Client: The site on my target, a ParA family protein, mixes exposed hydrophobic side chains with both acidic and basic ones. How does a minibinder cover the greasy parts while satisfying the charges around them?

The target sequence: MIIVLAHQKGGVGKTTTALNLVEIMKPDIIIDQDAHDGISFLNEYREPGNKLNVIHGLDKASMIKTLRQSEQGKTIVVDCGGFDSDVNRVAIALADVVLVPSNDDIKEVKGLNRFNDMLVEISNDLGEQQVGHVFLTRTHPSRKHFEDFEGFVNEMSHLKMLSTRIPTSKFHNIAHFEGVGVTAHRKTKYSDAARDIKALAKEVTLLLESKKDEQ

The starting binder: SRERREREIRALESILRTLRRLYERGEYERAIEALEAFYNSPNFPDKKSFRKFIILAILRLKKMASDEKARDELKAVIEVIEDVLETLERARR

Modelled complex:
């Protein structure tokens, strides 16, 4: 199975989400396409016996070769770098699940429109629909209602809203000092942040299971 | 089946020889035509990710504005076909 985390803008908690997700899901391969502070960087802080299997900076041919290992039953997580690129389009086209972290800022609407347009292009080229699954990150912990943003996403032809929301939390940073996800750190594993990430992982698992049933 | 895999291997070997020749000559329009014929062949490998890659590559080659970009794209296509062929040959052992 191939899981892609993609977005059009840095700073929306993509790397935090990616590290947290791989900590729970234990993928066989992690592909880090981030130029700087990606999973590869955080992996350096992990204990030697607890390193993640991270491959950094693949070109298009190497991306395909690596992603084809999913045909052998491997689970692969791709942390796509910044904006639209040929390599990112290949990863998104081959993905079983595309995850799109976003916050509810009005500036994100323009970026999500561009991402939807890219998914339309990829879907037309493939002759099948590719969907981006949007979830809210860095929300204010006390805010419970996002109907305008969720309505916008649900009106997009190739985007769908996930139920899980990942509020801002200091616990993510505490875990990151040791290069681990919030569910694995002794000081954070029982936090609300850890529970929110477990909920995200559950939704992703359900999406993966539904893709297997369509095969 | 073993018979299906052998037909796929032969088809991959054939398209690879053709693409290598066209790559050396810079004949990208003919490479597109060869890839389209291969994509539509009954012996095209039954691998979802390879199928997706090949159709996207055909469409990108058709949109290329320069020989350098087309050359790079065709090189990537050749490399992926080589990898698929190697995978199928290993499974035959």

Consultant: The starting model uses two helices. On binder helix 3, F53 lies against target K60 and I64, L56 meets target D125 and L126, and K52 pairs with target E128. On helix 4, V80 covers target A61 and I64, while E73 and D83 form salt bridges with target K60 and R68. Every structure and every effect on binding here comes from computation, not experiment.

Client: Is E73N+A76I predicted to improve binding, or is it a liability?

Consultant: It's a predicted liability. Both positions are on binder helix 4, where E73 pairs with target K60 and A76 only grazes target A61. Asparagine removes the charge, isoleucine adds bulk, and the variant has no reliable placement on the target. Either substitution could be responsible. The starting design remains the running best.

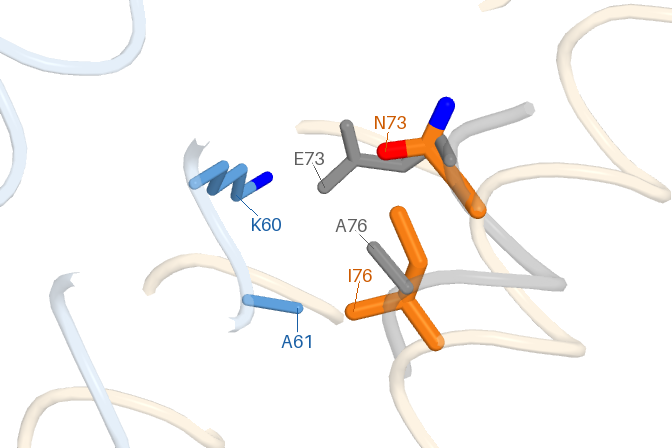
E73N+A76I beside target K60 and A61, with old side chains gray, new ones orange and target residues blue. Here and below, any dashes link polar atoms that lie close in one sampled model; some don't hold up in repeat predictions, and the text doesn't count them.

Client: What impact does L56Y+A76V have on modelled binding strength?

Consultant: Modelled binding strength increases. On binder helix 3, L56 touches target D125 and L126, whereas Y56 lies against A93 and D125. On helix 4, V76 rests on target K60, where alanine only brushed A61. Nearby, binder S49 moves its hydrogen bond from target E71 to S70, and the binder's F50 backbone bonds to E71, while binder F53 and R60 lose some packing. The larger side chains may fill the interface better, though I can't separate their contributions. Both carry forward in the new running best.

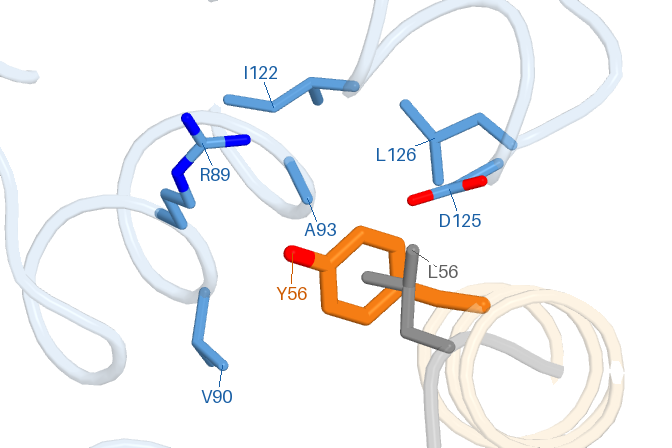
L56Y among target V90, A93, D125 and L126.

Client: Would D83W be expected to disrupt binding to the target?

Consultant: Yes, predicted binding is severely disrupted. Binder D83, on helix 4, forms salt bridges with target K65 and R68. A small carboxylate suits that basic patch, and a bulky, neutral indole probably cannot stand in for it. The variant has no dependable bound model, so D83 stays.

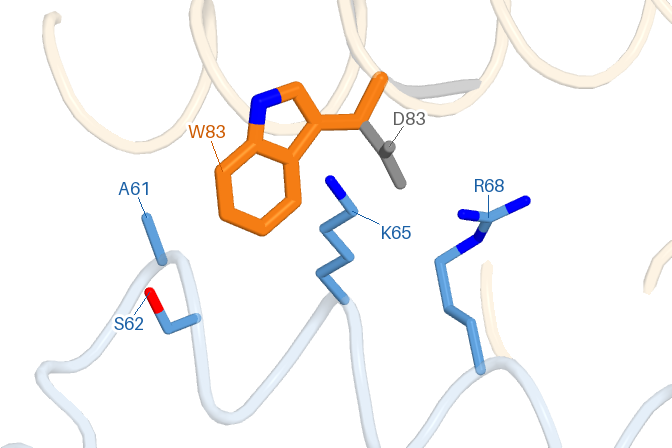
D83W near target K65 and R68, with the variant laid onto the earlier design's pose.

Client: Going by the predictions, is K52R something I'd regret ordering?

Consultant: Probably; computed binding gets much worse. Binder K52, on helix 3, lies along target L94 and L126, hydrogen-bonds to the A93 backbone and pairs with E128. With arginine, the binder finds no convincing position. Since the charge is preserved, I infer that the broad guanidinium group fits poorly where lysine's slim chain and compact amine sit. K52 is kept.

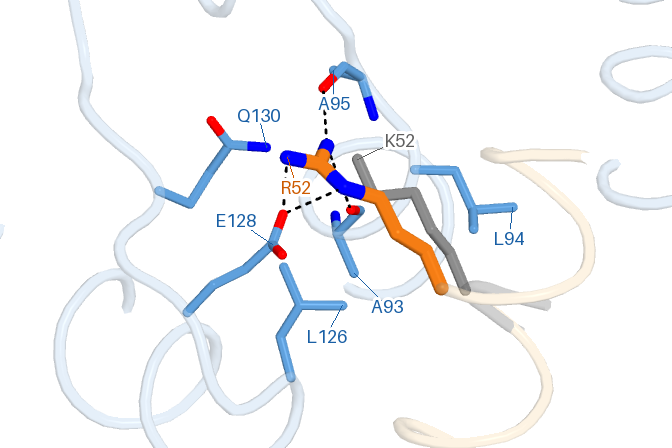
K52R beside target A93, L94, L126 and E128.

Client: Does K48E+R60K improve modelled binding, or is it a liability?

Consultant: It's a liability in the model. On binder helix 3, K48 pairs with target D96 and touches Q215. Binder R60 pairs with target D86 and rests on D125, although it sits near the like charge of target K60. The variant docks differently: E48 has no stable partner, and the binder's new lysine meets target D104 and I106, close to positively charged R143. Reversing a charge that faces an aspartate could explain the move, but the two substitutions are confounded here. Neither is retained.

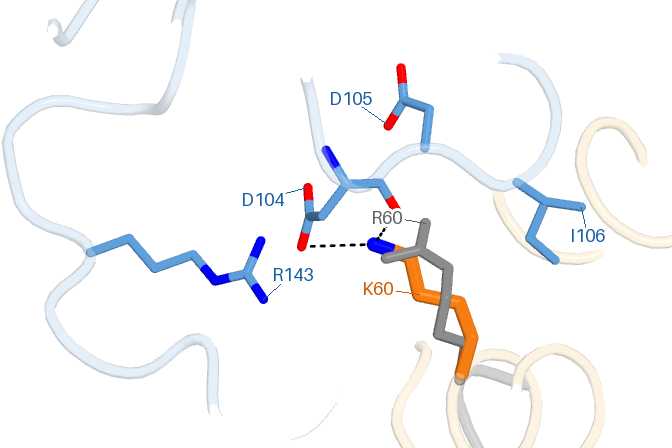
R60K near target D104, I106 and R143, with the old binder laid onto the new pose.

Client: How does K63Q affect predicted binding strength?

Consultant: Predicted strength decreases sharply. Binder K63, further along helix 3, makes a salt bridge with target D125. Glutamine can donate hydrogen bonds but has no charge, and the variant cannot be placed with confidence. That suggests this aspartate needs a positive partner, so lysine remains.

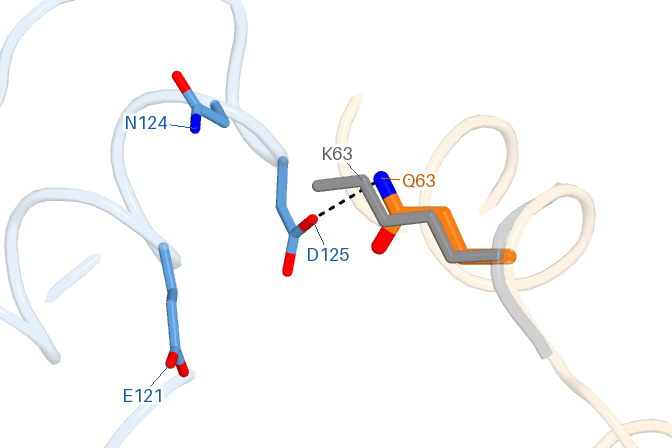
K63Q beside target E121, N124 and D125.

Client: Would V76L disrupt binding in the model?

Consultant: Yes, modelled binding is badly disrupted. Binder V76 sits against target K60, while the leucine variant yields no trustworthy complex. Both side chains are hydrophobic, so shape is the likelier issue: leucine reaches farther from helix 4 and may crowd the target. The running best keeps valine.

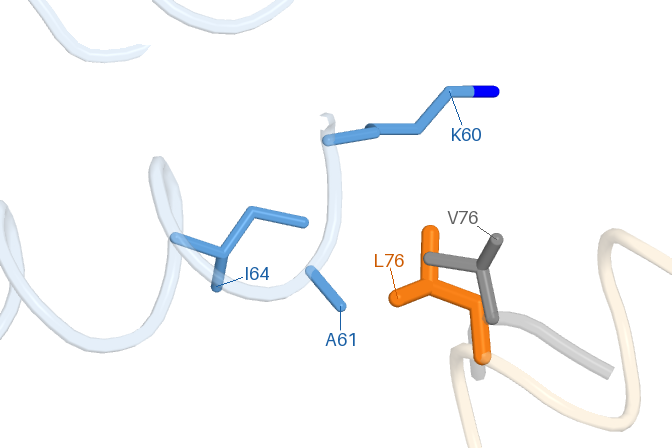
V76L facing target K60, A61 and I64.

Client: Is V80Y an order I'd regret, as far as predicted binding goes?

Consultant: Probably; binding is predicted to get far worse. Binder V80 makes a compact hydrophobic contact from helix 4 to target I64. A phenol ring may be too large for that gap, though there is no reliable docked structure to confirm a clash. V80 stays.

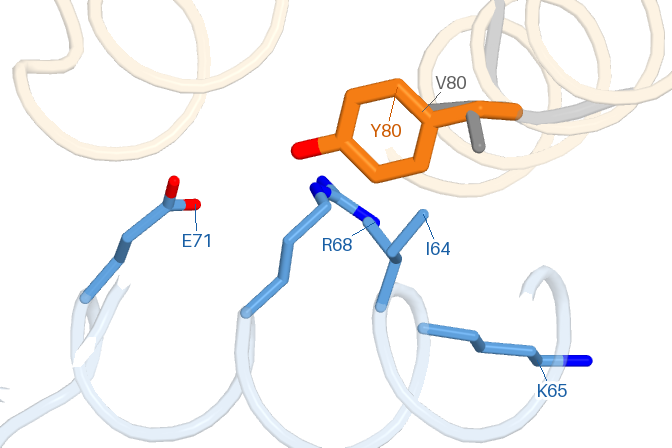
V80Y near target I64, K65 and R68, with the variant laid onto the earlier design's pose.

Client: Should I expect Y56V+T87E to improve binding, or to be a liability?

Consultant: Expect a serious liability. Binder Y56 covers target A93 and D125, and T87, on helix 4, just skims target R68. Valine probably lacks the ring's reach. Glutamate might in principle pair with that arginine, but no credible bound arrangement emerges, and I can't divide the blame. Neither substitution carries forward.

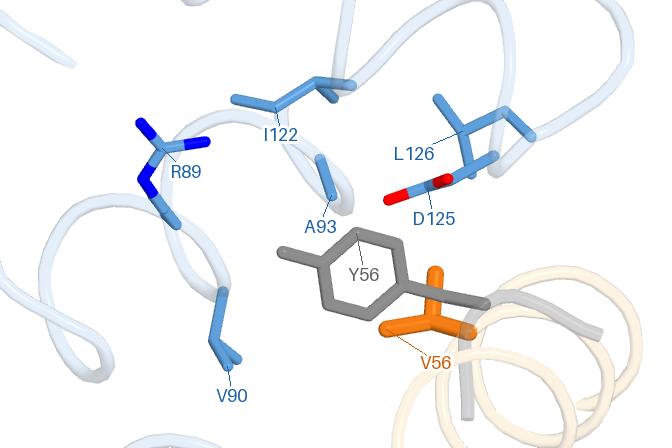
Y56V among target V90, A93, D125 and L126.

Client: What does Y56W do to computed binding strength?

Consultant: Computed strength falls steeply. Tryptophan keeps binder position 56 aromatic, yet tyrosine's contacts with target A93 and D125 give way to an uncertain placement of the whole binder. The fused ring is presumably too wide for this spot. Tyrosine stays.

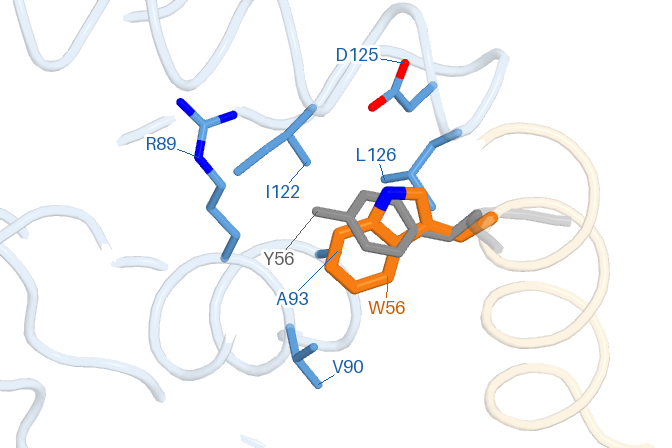
Y56W with target R89, A93, I122 and D125.

Client: Would K47L be predicted to disrupt binding?

Consultant: No, it greatly enhances predicted binding. Binder position 47 is in the loop just before helix 3, and both lysine and leucine lie against target E71. The contacts don't explain so large a gain. Lysine makes no salt bridge with that glutamate in the model, so there is at least no ion pair to lose. This variant becomes the running best.

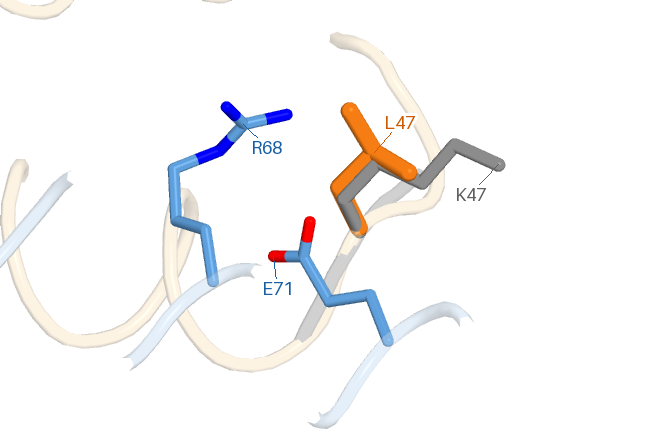
K47L beside target R68 and E71.

Client: Would the predictions make me regret ordering Y56G?

Consultant: Probably; predicted binding is much weaker. Glycine removes the binder side chain that covers target A93 and D125, and no well-defined complex results. Lost packing is a plausible cause, and glycine's flexibility may also loosen helix 3. The running best keeps Y56.

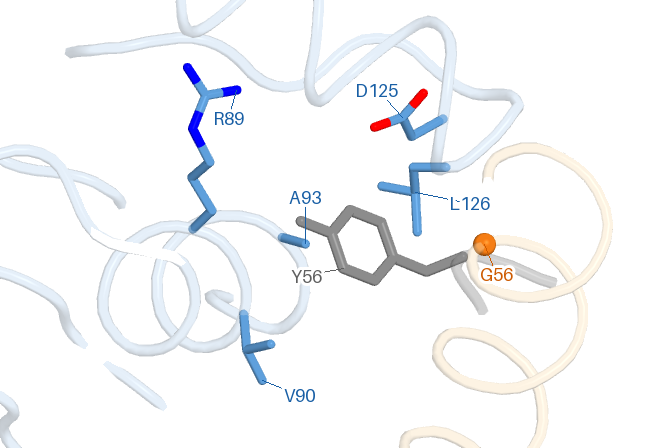
Y56G facing target V90, A93, D125 and L126.

Client: Does K48E by itself improve computed binding, or is it a liability?

Consultant: It's a major predicted liability. Binder K48 forms a salt bridge with target D96, whereas E48 holds no lasting contact and the binder docks differently. With the substitution isolated, the likely explanation is that attraction to the aspartate turns into repulsion. K48 is retained.

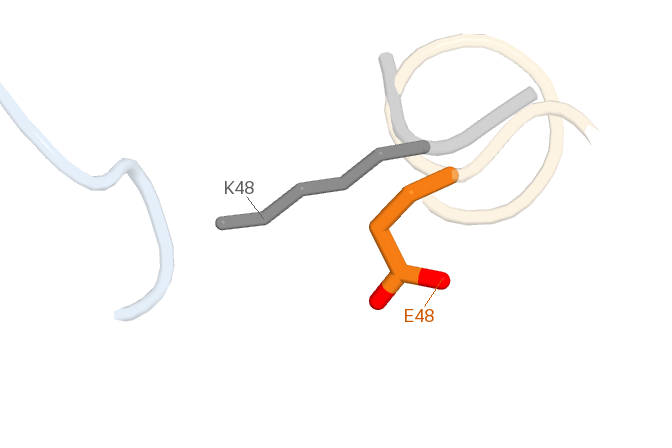
K48E, with the old binder laid onto the new pose.

Client: What is the impact of S49V on predicted binding strength?

Consultant: Predicted strength increases greatly. Near the start of binder helix 3, S49 touches target R68 and E71 and hydrogen-bonds to S70. Valine gives up that bond but also reaches target L67 and L94, while keeping a backbone hydrogen bond to E71. Meanwhile, binder K52 loses its salt bridge with target E128 and gains a bond to the A93 backbone. Covering the leucines probably outweighs the lost polar contacts. V49 joins the running best.

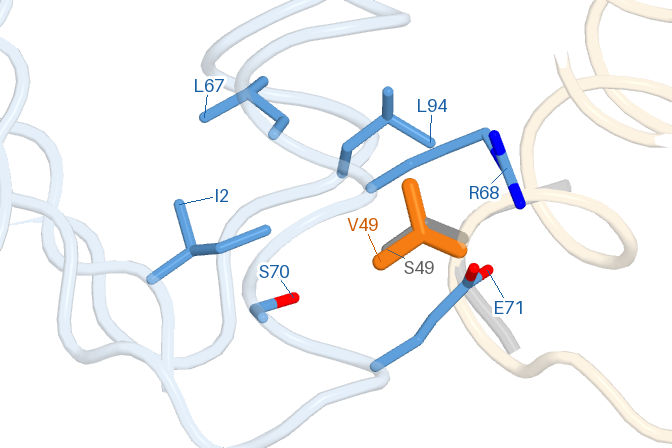
S49V among target L67, S70, E71 and L94.

Client: Would V49T disrupt the modelled binding?

Consultant: No, modelled binding looks about the same. Threonine has valine's branched shape and keeps its contacts with target L67, R68, E71 and L94, adding a hydrogen bond to S70. Binder K52 shifts its bond from the backbone of target A93 to that of A95. Serine and threonine both have a hydroxyl, so I infer that the branched shape is what matters here. With no clear gain, valine stays.

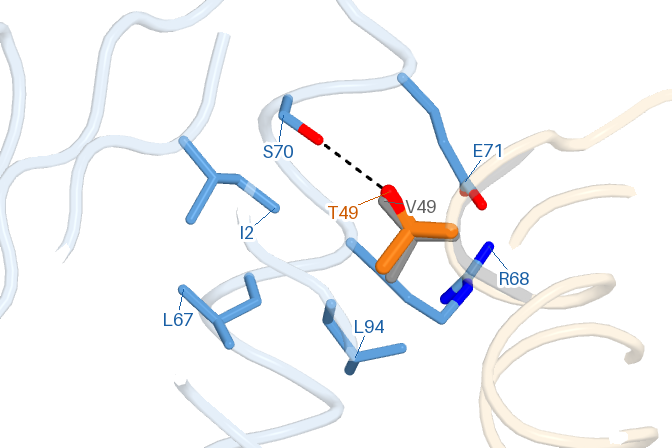
V49T beside target L67, S70, E71 and L94.

Client: On predicted binding, is V49L+Y56F something I'd regret ordering?

Consultant: Probably; predicted binding gets worse. Binder L49 keeps valine's contacts and adds target I2. Binder F56 keeps those that tyrosine now makes with target V90, A93, D125 and L126, and adds I122. Elsewhere, binder K52 and D83 gain salt bridges with target E128 and K65, but binder K48 loses target D96, and K52 loses its bond to the target backbone. Touching more residues need not mean fitting better. The longer leucine or the missing hydroxyl may nudge the helix, and neither substitution is kept.

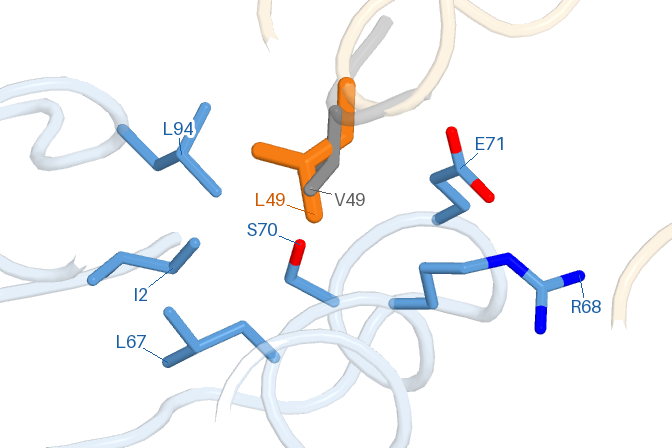
V49L among target I2, L67, E71 and L94.

Client: Is F50M+K52H expected to improve binding, or is it a liability?

Consultant: It's a large liability in the predictions. Binder position 50 bonds to target E71 through its backbone, which methionine preserves. Binder K52 bonds to the target A93 backbone and lies on L94, whereas histidine only brushes target L94 and L126. The contacts point toward histidine's shorter reach, although F50M could contribute too. The running best is unchanged.

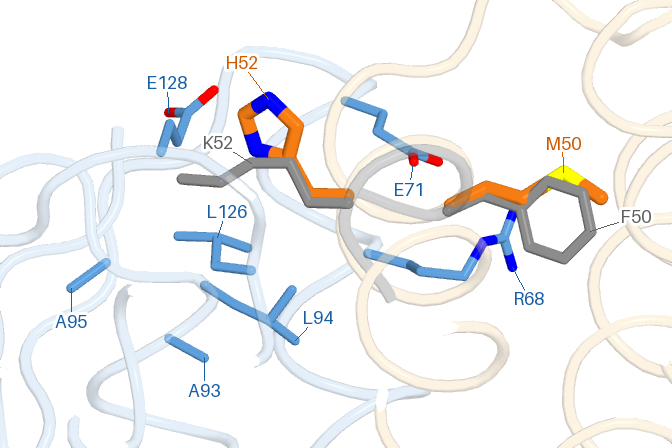
F50M+K52H near target E71, A93, L94 and L126.

Client: Which design comes out best overall?

Consultant: The one carrying K47L+S49V+L56Y+A76V. It is predicted to bind far better than the start, and its interface is modelled with confidence.

Its sequence: SRERREREIRALESILRTLRRLYERGEYERAIEALEAFYNSPNFPDLKVFRKFIIYAILRLKKMASDEKARDELKVVIEVIEDVLETLERARR

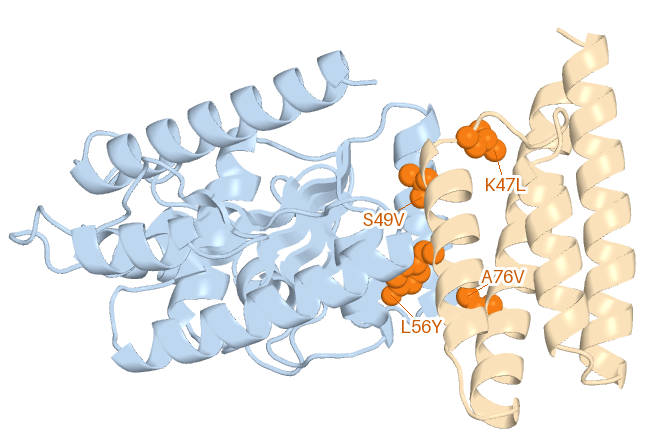
The whole final complex, with the target pale blue, the binder pale orange and side chains that differ from the start as orange spheres.

Client: So what does this target want from a binder?

Consultant: The predictions favor closely sized side chains over its hydrophobic surface. That means valine or threonine at binder position 49, against target L67 and L94, and tyrosine at 56, across target V90, A93, D125 and L126. Compact valines at binder 76 and 80 suit target K60 and I64, and leucine is preferred to lysine at loop position 47.

Around that packing, they favor complementary charges: binder K48 for target D96, binder K63 for target D125, and binder D83 for target R68. Lysine also suits binder position 52, where it reaches the target backbone. Binder R60 and E73 pair with target D86 and K60, though no variant isolates their value.

The predictions argue against neutralizing or reversing those charges, adding bulk at 76 or 80, and stripping away or enlarging the ring at 56. Even conservative substitutions such as K52R and V76L fare poorly, which suggests that this site selects for shape as well as chemistry.